# Fitting a minibinder to a Knr4/Smi1-like domain

An arginine sits on a loop of our target, offering a charged tip for pairing and a long stem for packing. Nearby lie an isoleucine, a tryptophan and a helix bearing glutamates. The target is a Knr4/Smi1-like domain-containing protein from Intrasporangiaceae, and our binder has 91 residues.

The target sequence: MALTGSPSASRPQNVRDARWGEAVSDEEIAAAEQQLGLRLPPDWRDFLQGGPWLREGWLASGQFLQCYGPTEASELIAAWDPGAARHPGIYLLGGDGSRDLYCVDLRDAKPAVQLTDITSSGWHDAEPLLPSVSQFVDAIRDGSLRAYPQQ

The starting binder: RPPRIQLRKPPTKEDLELLEEVIEDLEEAKENPPTEEEQEEFMEKVEKFSNKDLKAIAVALMVQAAAGGSQAERFKEKLEDLKEAYEELTQ

Predicted complex (target, then binder):
């Protein structure tokens, strides 16, 4: 049979209690981009469209992660930071299911992924976590993502 | 399963009294999506928490309630977890 067969490399490894999202349509991407007035980073679009993608679960690092689909993210931003008044250019990638949010400033062409808190009052409350969305996706897939340093 | 509610510090008696009031507001938001005015009033109320974890949890729940869609289901699940935590903290 196929000797080169292996599990898809696009799926995260060793995720506990995972819920998976189905590949996101071009139409859903376009609707969210229109509502936000922003273009999603290509690596994030690829992650969402290459489904199944990790909607939530416990990563090998011990981190609980939720990733947001684009409709979900646009609704969260509208509720959390109407008109992006506190965080110009913000897009939400995910969170820890509690207070932590993973976000990017899409005014930058190649934004770092930043960590902030649901109570953030602006970009000054955010801290760079990973230098690129590509690295964020890689950290999800290999299970190494953590919001805080290891002991 | 999402993480249980985790408080890094014990809440004060005043925090628990406020939490009861906050839970009532969130129960109303479950039945009727909150207006912008209701969200603002709620945010001013939760600023009074001395326990930062309770403040963040309350804010997250209100945002989830206001966002709707799949966030509304997460809101309902998390609200029940918060109510259970409140009962345990006040026994």
């Amino acid at each position: 049979m196929a000797l080169t067969g292996s599990p898809s490399a696009s799926r995260p490894q060793n995720v506990r209690d995972a819920r998976w999202g189905e590949a996101v349509s071009d139409e859903e991407i376009a609707a969210a981009e229109q509502q936000l007035g922003l273009r999603l980073p290509p690596d994030w679009r690829d992650f969402l469209q290459g489904g199944p993608w990790l909607r939530e679960g416990w990563l090998a690092s011990g981190q609980f992660l939720q990733c947001y689909g684009p409709t979900e993210a646009s609704e969260l931003i509208a509720a959390w930071d109407p008109g992006a008044a506190r965080h110009p250019g913000i897009y939400l990638l995910g969170g820890d299911g509690s207070r932590d949010l993973y976000c990017v400033d899409l005014r930058d062409a190649k934004p770092a992924v930043q960590l902030t808190d649901i109570t953030s009052s602006g970009w000054h409350d955010a801290e760079p976590l990973l230098p690129s969305v590509s690295q964020f996706v890689d950290a999800i897939r290999d299970g190494s993502l953590r919001a805080y340093p290891q002991q | 399963r999402p993480p249980r509610i985790q408080l890094r510090k014990p809440p004060t008696k005043e925090d628990l009294e406020l939490l009861e009031e906050v839970i009532e507001d969130l129960e109303e938001a479950k039945e009727n999506p909150p207006t912008e005015e209701e969200q603002e009033e709620f945010m001013e109320k939760v600023e009074k928490f001395s326990n930062k974890d309770l403040k963040a949890i309350a804010v997250a729940l209100m945002v989830q309630a206001a966002a709707g869609g799949s966030q509304a289901e997460r809101f309902k699940e998390k609200l029940e977890d918060l109510k259970e935590a409140y009962e345990e903290l006040t026994q």

Every structure here is predicted, and every verdict on binding is computed from those structures rather than measured.

The binder lays its N-terminal loop on the target's Trp58 and Phe64. Its helix 3 runs past target Arg99, Ile118 and Trp80, while helix 4 meets target Glu72. Mutations are always in the binder, and we compare each candidate with the current lead, initially this design.

## 1. Asp53Ala, Ala66Asn and Ala67Lys

According to the structural model, Asp53Ala, Ala66Asn and Ala67Lys together greatly decrease binding. In the lead, Asp53 forms a salt bridge with target Arg99, Ala66 grazes target Ala79, and Ala67 rests on target Glu75 and Leu76. The candidate cannot be placed reliably, so we cannot apportion blame.

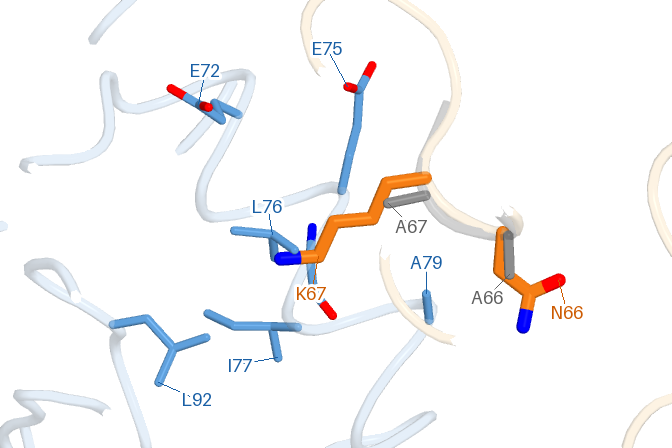
Ala67Lys and Ala66Asn overlaid on the earlier pose near target Glu75, Leu76 and Ala79, with old side chains gray, new ones orange and target residues blue. In every panel, a dashed line is a polar contact in that particular model; the discussion ignores those that don't recur across predictions.

## 2. Asp53Lys

Following Asp53Lys, the modelled complex shows severely impaired binding. The helix 3 aspartate pairs with target Arg99, whereas lysine only skims Ser98 and Arg99. Trading attraction for like charge is the likely cost.

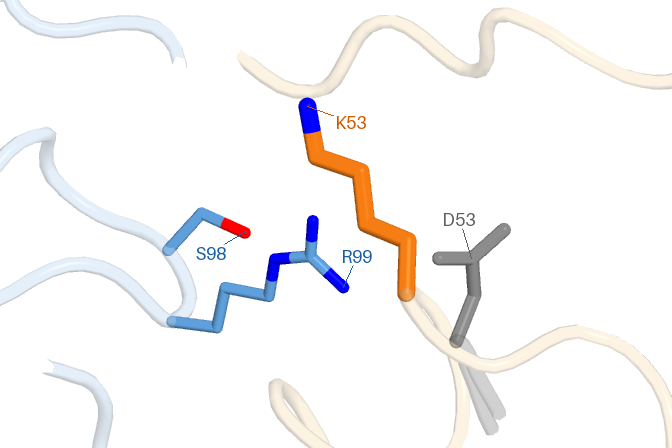
Asp53Lys beside target Ser98 and Arg99.

## 3. Lys78Gln

Next is Lys78Gln, and predicted affinity is maintained. On helix 4, lysine brushes target Gly97 and Ser98, while glutamine hydrogen-bonds to the Gly97 backbone. That bond brings no evident advantage, and we keep lysine.

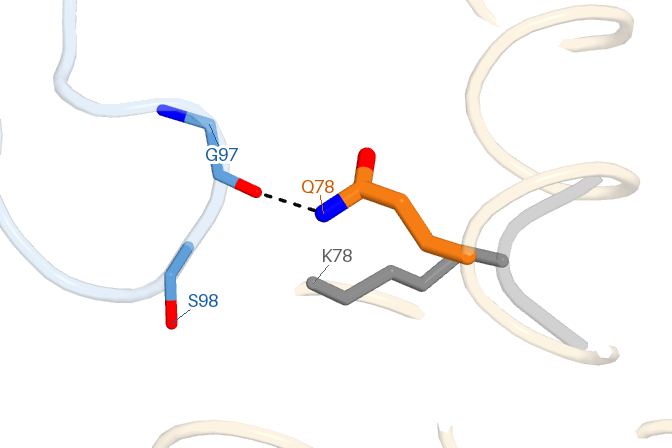
Lys78Gln beside target Gly97 and Ser98.

## 4. Asp53Phe, Ala56Pro and Ala60Ser

What Asp53Phe, Ala56Pro and Ala60Ser do to predicted binding is reduce it sharply. The original residues meet target Arg99 and Ile118, but the candidate has no dependable pose. Losing the salt bridge could explain this, as could putting proline inside helix 3.

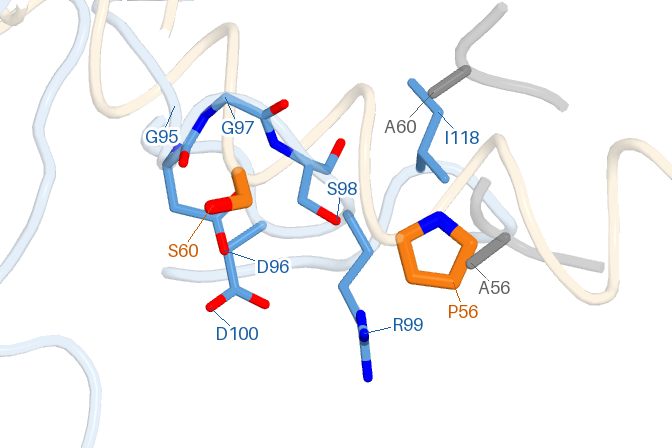
Ala56Pro and Ala60Ser overlaid on the earlier pose near target Arg99 and Ile118.

## 5. Ala67Val

In the model, Ala67Val decreases binding. Both side chains, in the loop after helix 3, lie against target Glu75 and Leu76. The contacts don't explain the loss, though branched valine may fit this turn less comfortably.

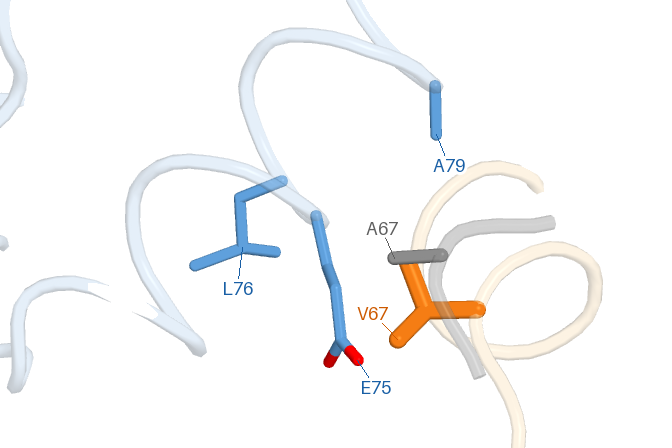
Ala67Val near target Glu75, Leu76 and Ala79.

## 6. Ala66Asp

With Ala66Asp, the complex shows far poorer predicted binding. Either residue just grazes target Ala79, but the binder's distant Pro3 leaves target Trp58 and Phe64. Perhaps negative charge at this end of helix 3 is unwelcome near the target's glutamate-bearing helix.

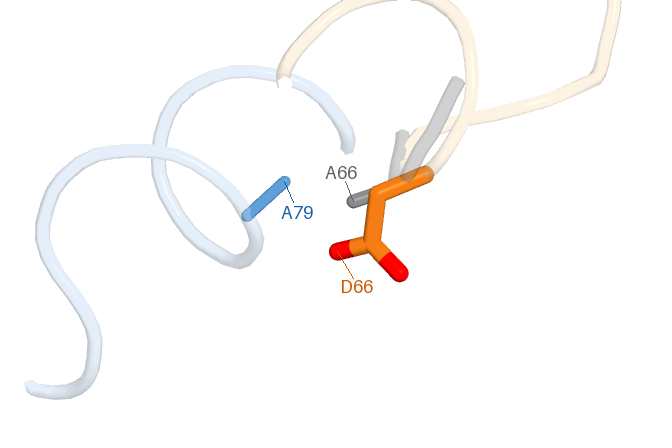
Ala66Asp beside target Ala79.

## 7. Pro3Tyr

Now Pro3Tyr, where computed affinity worsens. Proline lies on target Trp58 and Phe64. Tyrosine keeps Phe64 and hydrogen-bonds to target Glu56, but gives up Trp58. Proline's rigid ring may suit the N-terminal loop better.

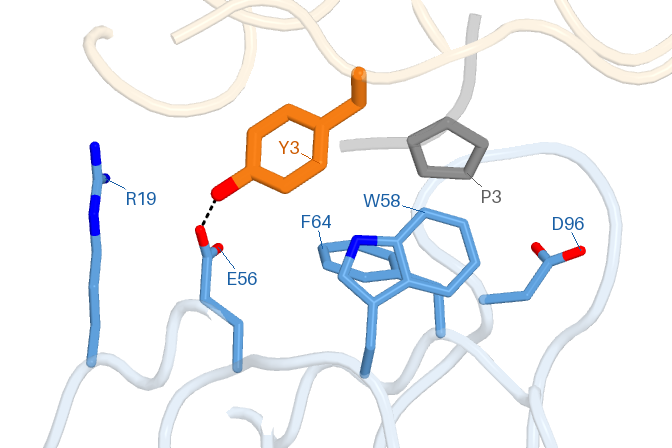
Pro3Tyr near target Glu56, Trp58 and Phe64.

## 8. Arg1Tyr, Lys55Glu and Ala56Leu

The predicted effect of Arg1Tyr, Lys55Glu and Ala56Leu is a large drop in binding. Position 1 loses its backbone hydrogen bonds to target Asp17 and Trp58, and position 55 leaves target Thr119. Leucine reaches beyond target Arg99 to Ile118 and Thr119, but we cannot separate its effect from those losses.

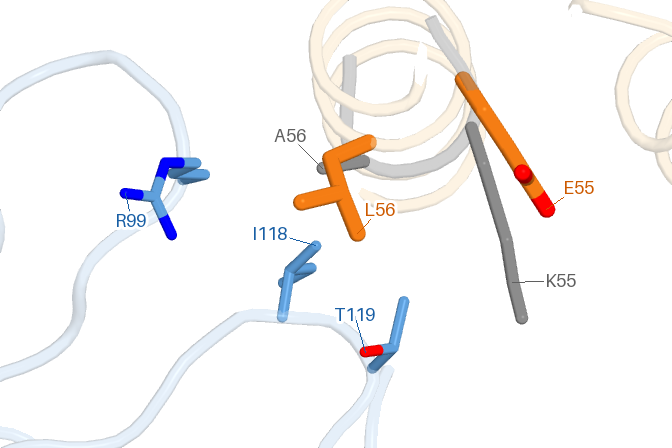
Ala56Leu and Lys55Glu near target Arg99, Ile118 and Thr119.

## 9. Ala66Arg

The structural model has Ala66Arg increasing binding, making this the current lead. Arginine, like alanine, scarcely meets target Ala79, although the binder's Gln39 gains a hydrogen bond to that residue's backbone. Recalling the aspartate result, we can infer that this position prefers positive charge, possibly because of the target's nearby glutamates.

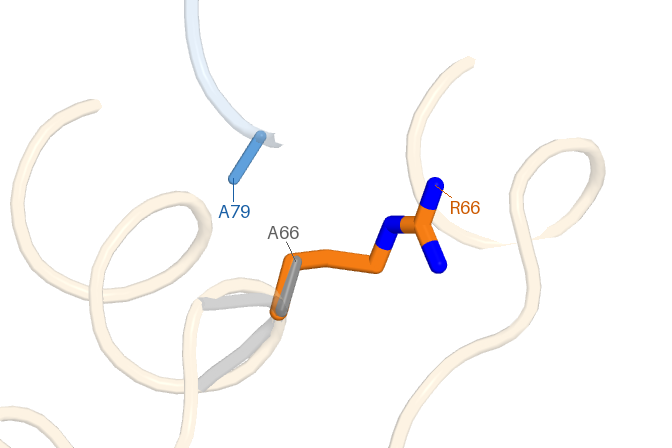
Ala66Arg beside target Ala79.

## 10. Ala60Phe

Following Ala60Phe, modelled binding improves. Alanine reaches only target Ile118, while phenylalanine extends from helix 3 to Leu76 and Leu101 as well, probably filling a hydrophobic hollow. The binder's N-terminal loop also shifts, putting Pro2 on target Trp58 and Arg4 against target Glu56 and Phe64. We carry Phe60 forward alongside Arg66.

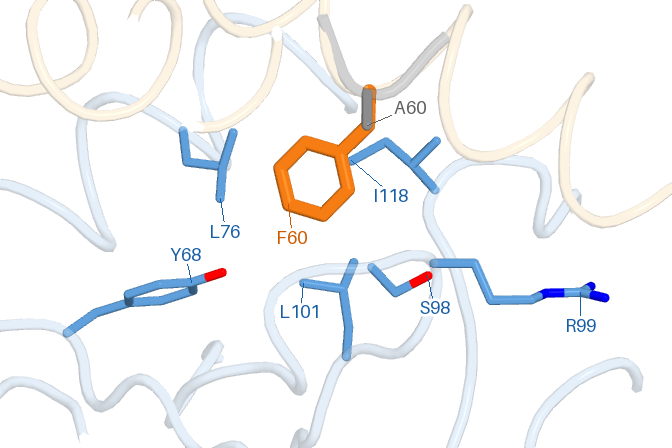
Ala60Phe among target Leu76, Leu101 and Ile118.

## 11. Ala56Asp

For Ala56Asp, predicted affinity falls steeply. Aspartate keeps alanine's packing on target Arg99 and even adds a salt bridge. However, the binder's Gln6 leaves target Ser98, and its Val63 leaves target Ile118. An extra acid, close to target Asp117, may disturb the fit more than the bridge repays.

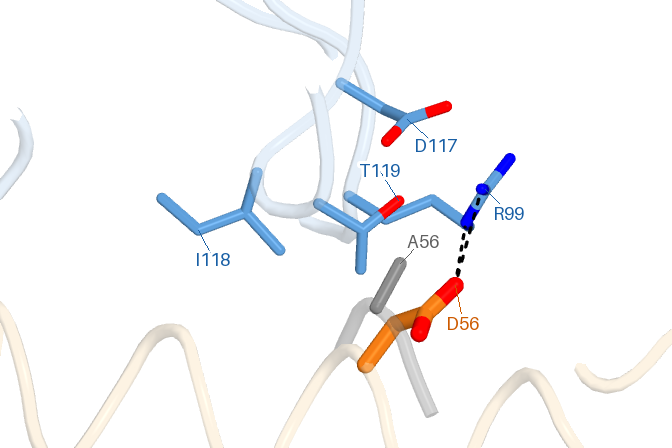
Ala56Asp near target Arg99, Asp117, Ile118 and Thr119.

## 12. Ile5His, Gln6His and Val63Phe

What Ile5His, Gln6His and Val63Phe do to computed binding is weaken it greatly. Position 5 stays marginal, and position 6 loses its backbone hydrogen bond to target Ser98. Phenylalanine meets the same target residues as valine: Ala79, Trp80 and Ile118. Binder Arg66 also loses the hydrogen bond it now makes to the target's Ala79 backbone. Loop detachment or crowding could be responsible.

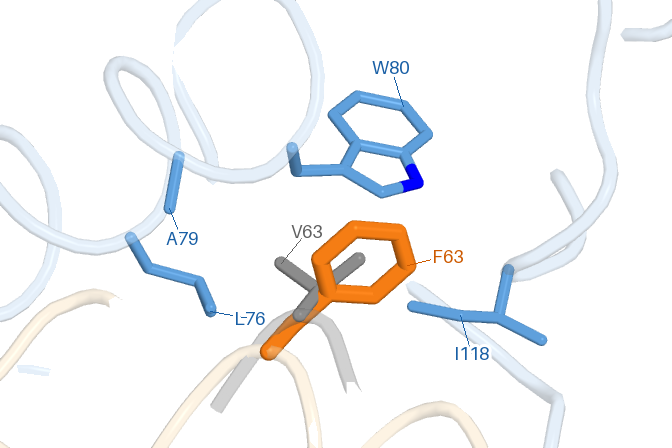
Val63Phe near target Ala79, Trp80 and Ile118.

## 13. Ile5Phe, Ser70Asn and Gln71Tyr

According to the model, Ile5Phe, Ser70Asn and Gln71Tyr markedly decrease binding. Position 5 remains peripheral, while asparagine loses serine's side-chain hydrogen bond to target Glu75. Tyrosine spreads from target Leu76 to Tyr68 and Glu72, but binder Phe60 slips off target Leu101. Bulk on helix 4 may unseat helix 3, though no mutation is isolated.

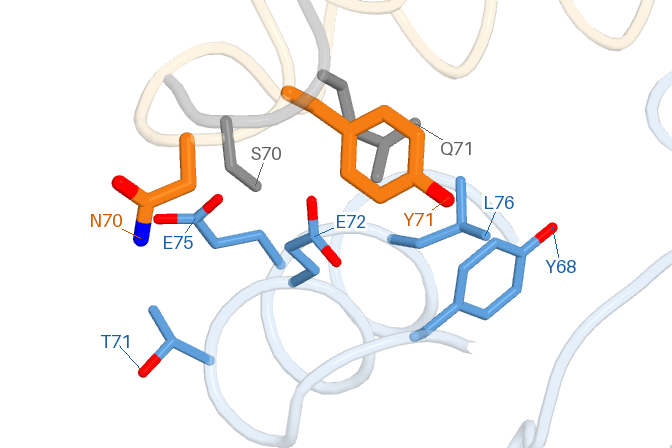
Gln71Tyr and Ser70Asn near target Tyr68, Glu72, Glu75 and Leu76.

## 14. Ala56Lys

After Ala56Lys, the complex shows essentially unchanged predicted binding. Lysine still lies on target Arg99, and adds contact with Thr119 and a salt bridge to Asp117. So length is tolerated, which suggests that aspartate's problem is its charge. Alanine stays.

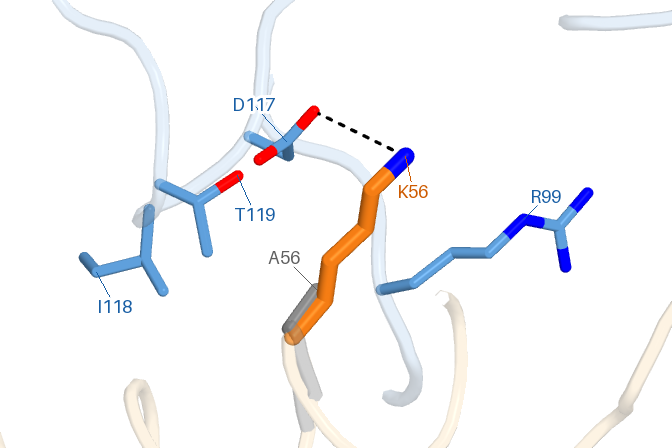
Ala56Lys near target Arg99, Asp117 and Thr119.

## 15. Lys55Tyr, Gly69Pro and Gln71Ile

Take Lys55Tyr, Gly69Pro and Gln71Ile: predicted affinity improves, and all three enter the current lead. Tyrosine settles on target Thr119, where lysine has no lasting contact in the previous lead. Isoleucine rests on target Glu72, replacing glutamine's contact with Leu76. Proline, like glycine, hardly reaches target Glu75 but may stiffen the start of helix 4. The credit belongs to the set.

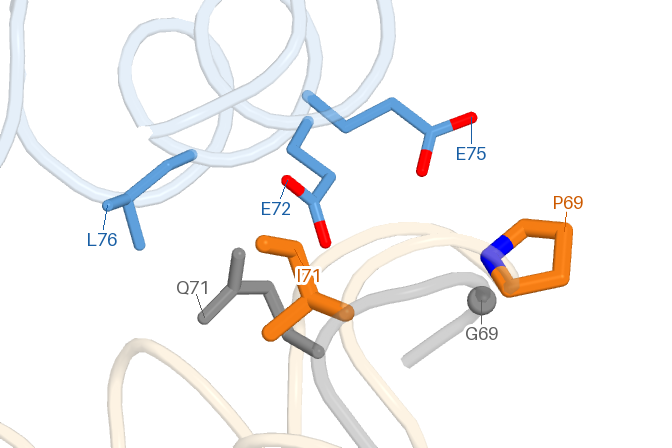
Gln71Ile and Gly69Pro near target Glu72, Glu75 and Leu76.

## 16. Arg74Ala

The modelled effect of Arg74Ala is to reduce binding. From helix 4, arginine forms a salt bridge with target Glu72, hydrogen-bonds to the Cys67 backbone and lies against Tyr68 and Arg55. Alanine keeps none of this. Those interactions apparently outweigh any repulsion from target Arg55.

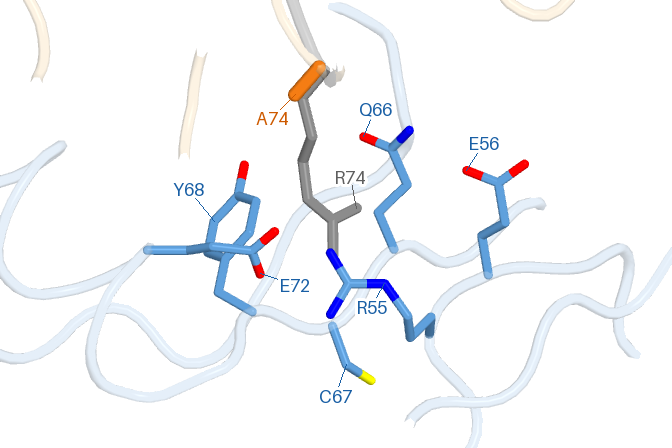
Arg74Ala near target Arg55, Cys67, Tyr68 and Glu72.

## 17. Ile71Arg

In the structural model, Ile71Arg decreases binding. Isoleucine simply rests on target Glu72. Arginine forms a salt bridge there, hydrogen-bonds to target Gln66 and touches Tyr68 and Leu76. Meanwhile, binder Arg4 loses target Glu56 and Phe64. The local contacts don't explain the decline, though a long side chain here may shift the pose.

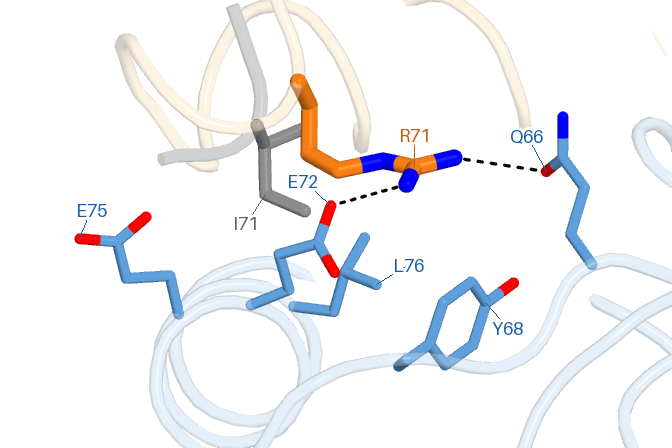
Ile71Arg near target Gln66, Tyr68, Glu72 and Leu76.

## What this target wants

The best design is candidate 15, carrying Lys55Tyr, Ala60Phe, Ala66Arg, Gly69Pro and Gln71Ile. Its interface is confidently modelled, and it is predicted to bind far better than the start.

Its sequence: RPPRIQLRKPPTKEDLELLEEVIEDLEEAKENPPTEEEQEEFMEKVEKFSNKDLYAIAVFLMVQARAGPSIAERFKEKLEDLKEAYEELTQ

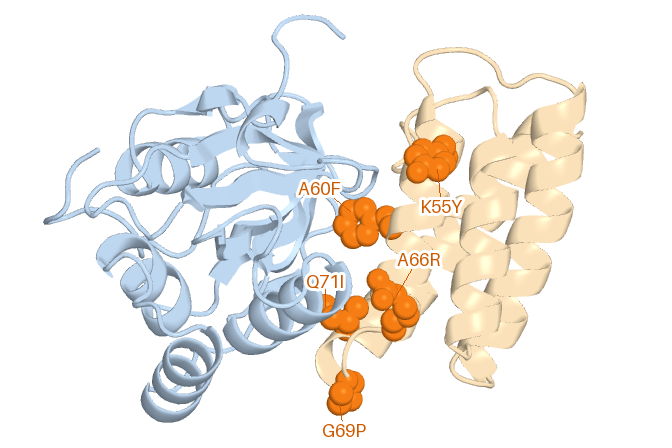
The final complex, with the target pale blue, the binder pale orange and side chains that differ from the start as orange spheres.

On helix 3, the predictions favor an acid at binder position 53 for target Arg99, and an aromatic ring at 60 for target Leu76, Leu101 and Ile118. They favor arginine at 66, beside target Ala79, and accept alanine or lysine at 56. On helix 4, they favor arginine at 74, paired with target Glu72.

Tyr55, Pro69 and Ile71 are supported as a group. The binder's Gln6, Val63 and Ser70 look worth keeping, although they change only in combinations.

The predictions disfavor aspartate at binder positions 56 and 66, lysine at 53, tyrosine at 3, valine at 67 and arginine at 71. Above all, they favor preserving the fit across the whole site, since a new salt bridge or hydrogen bond can come with lost contacts elsewhere.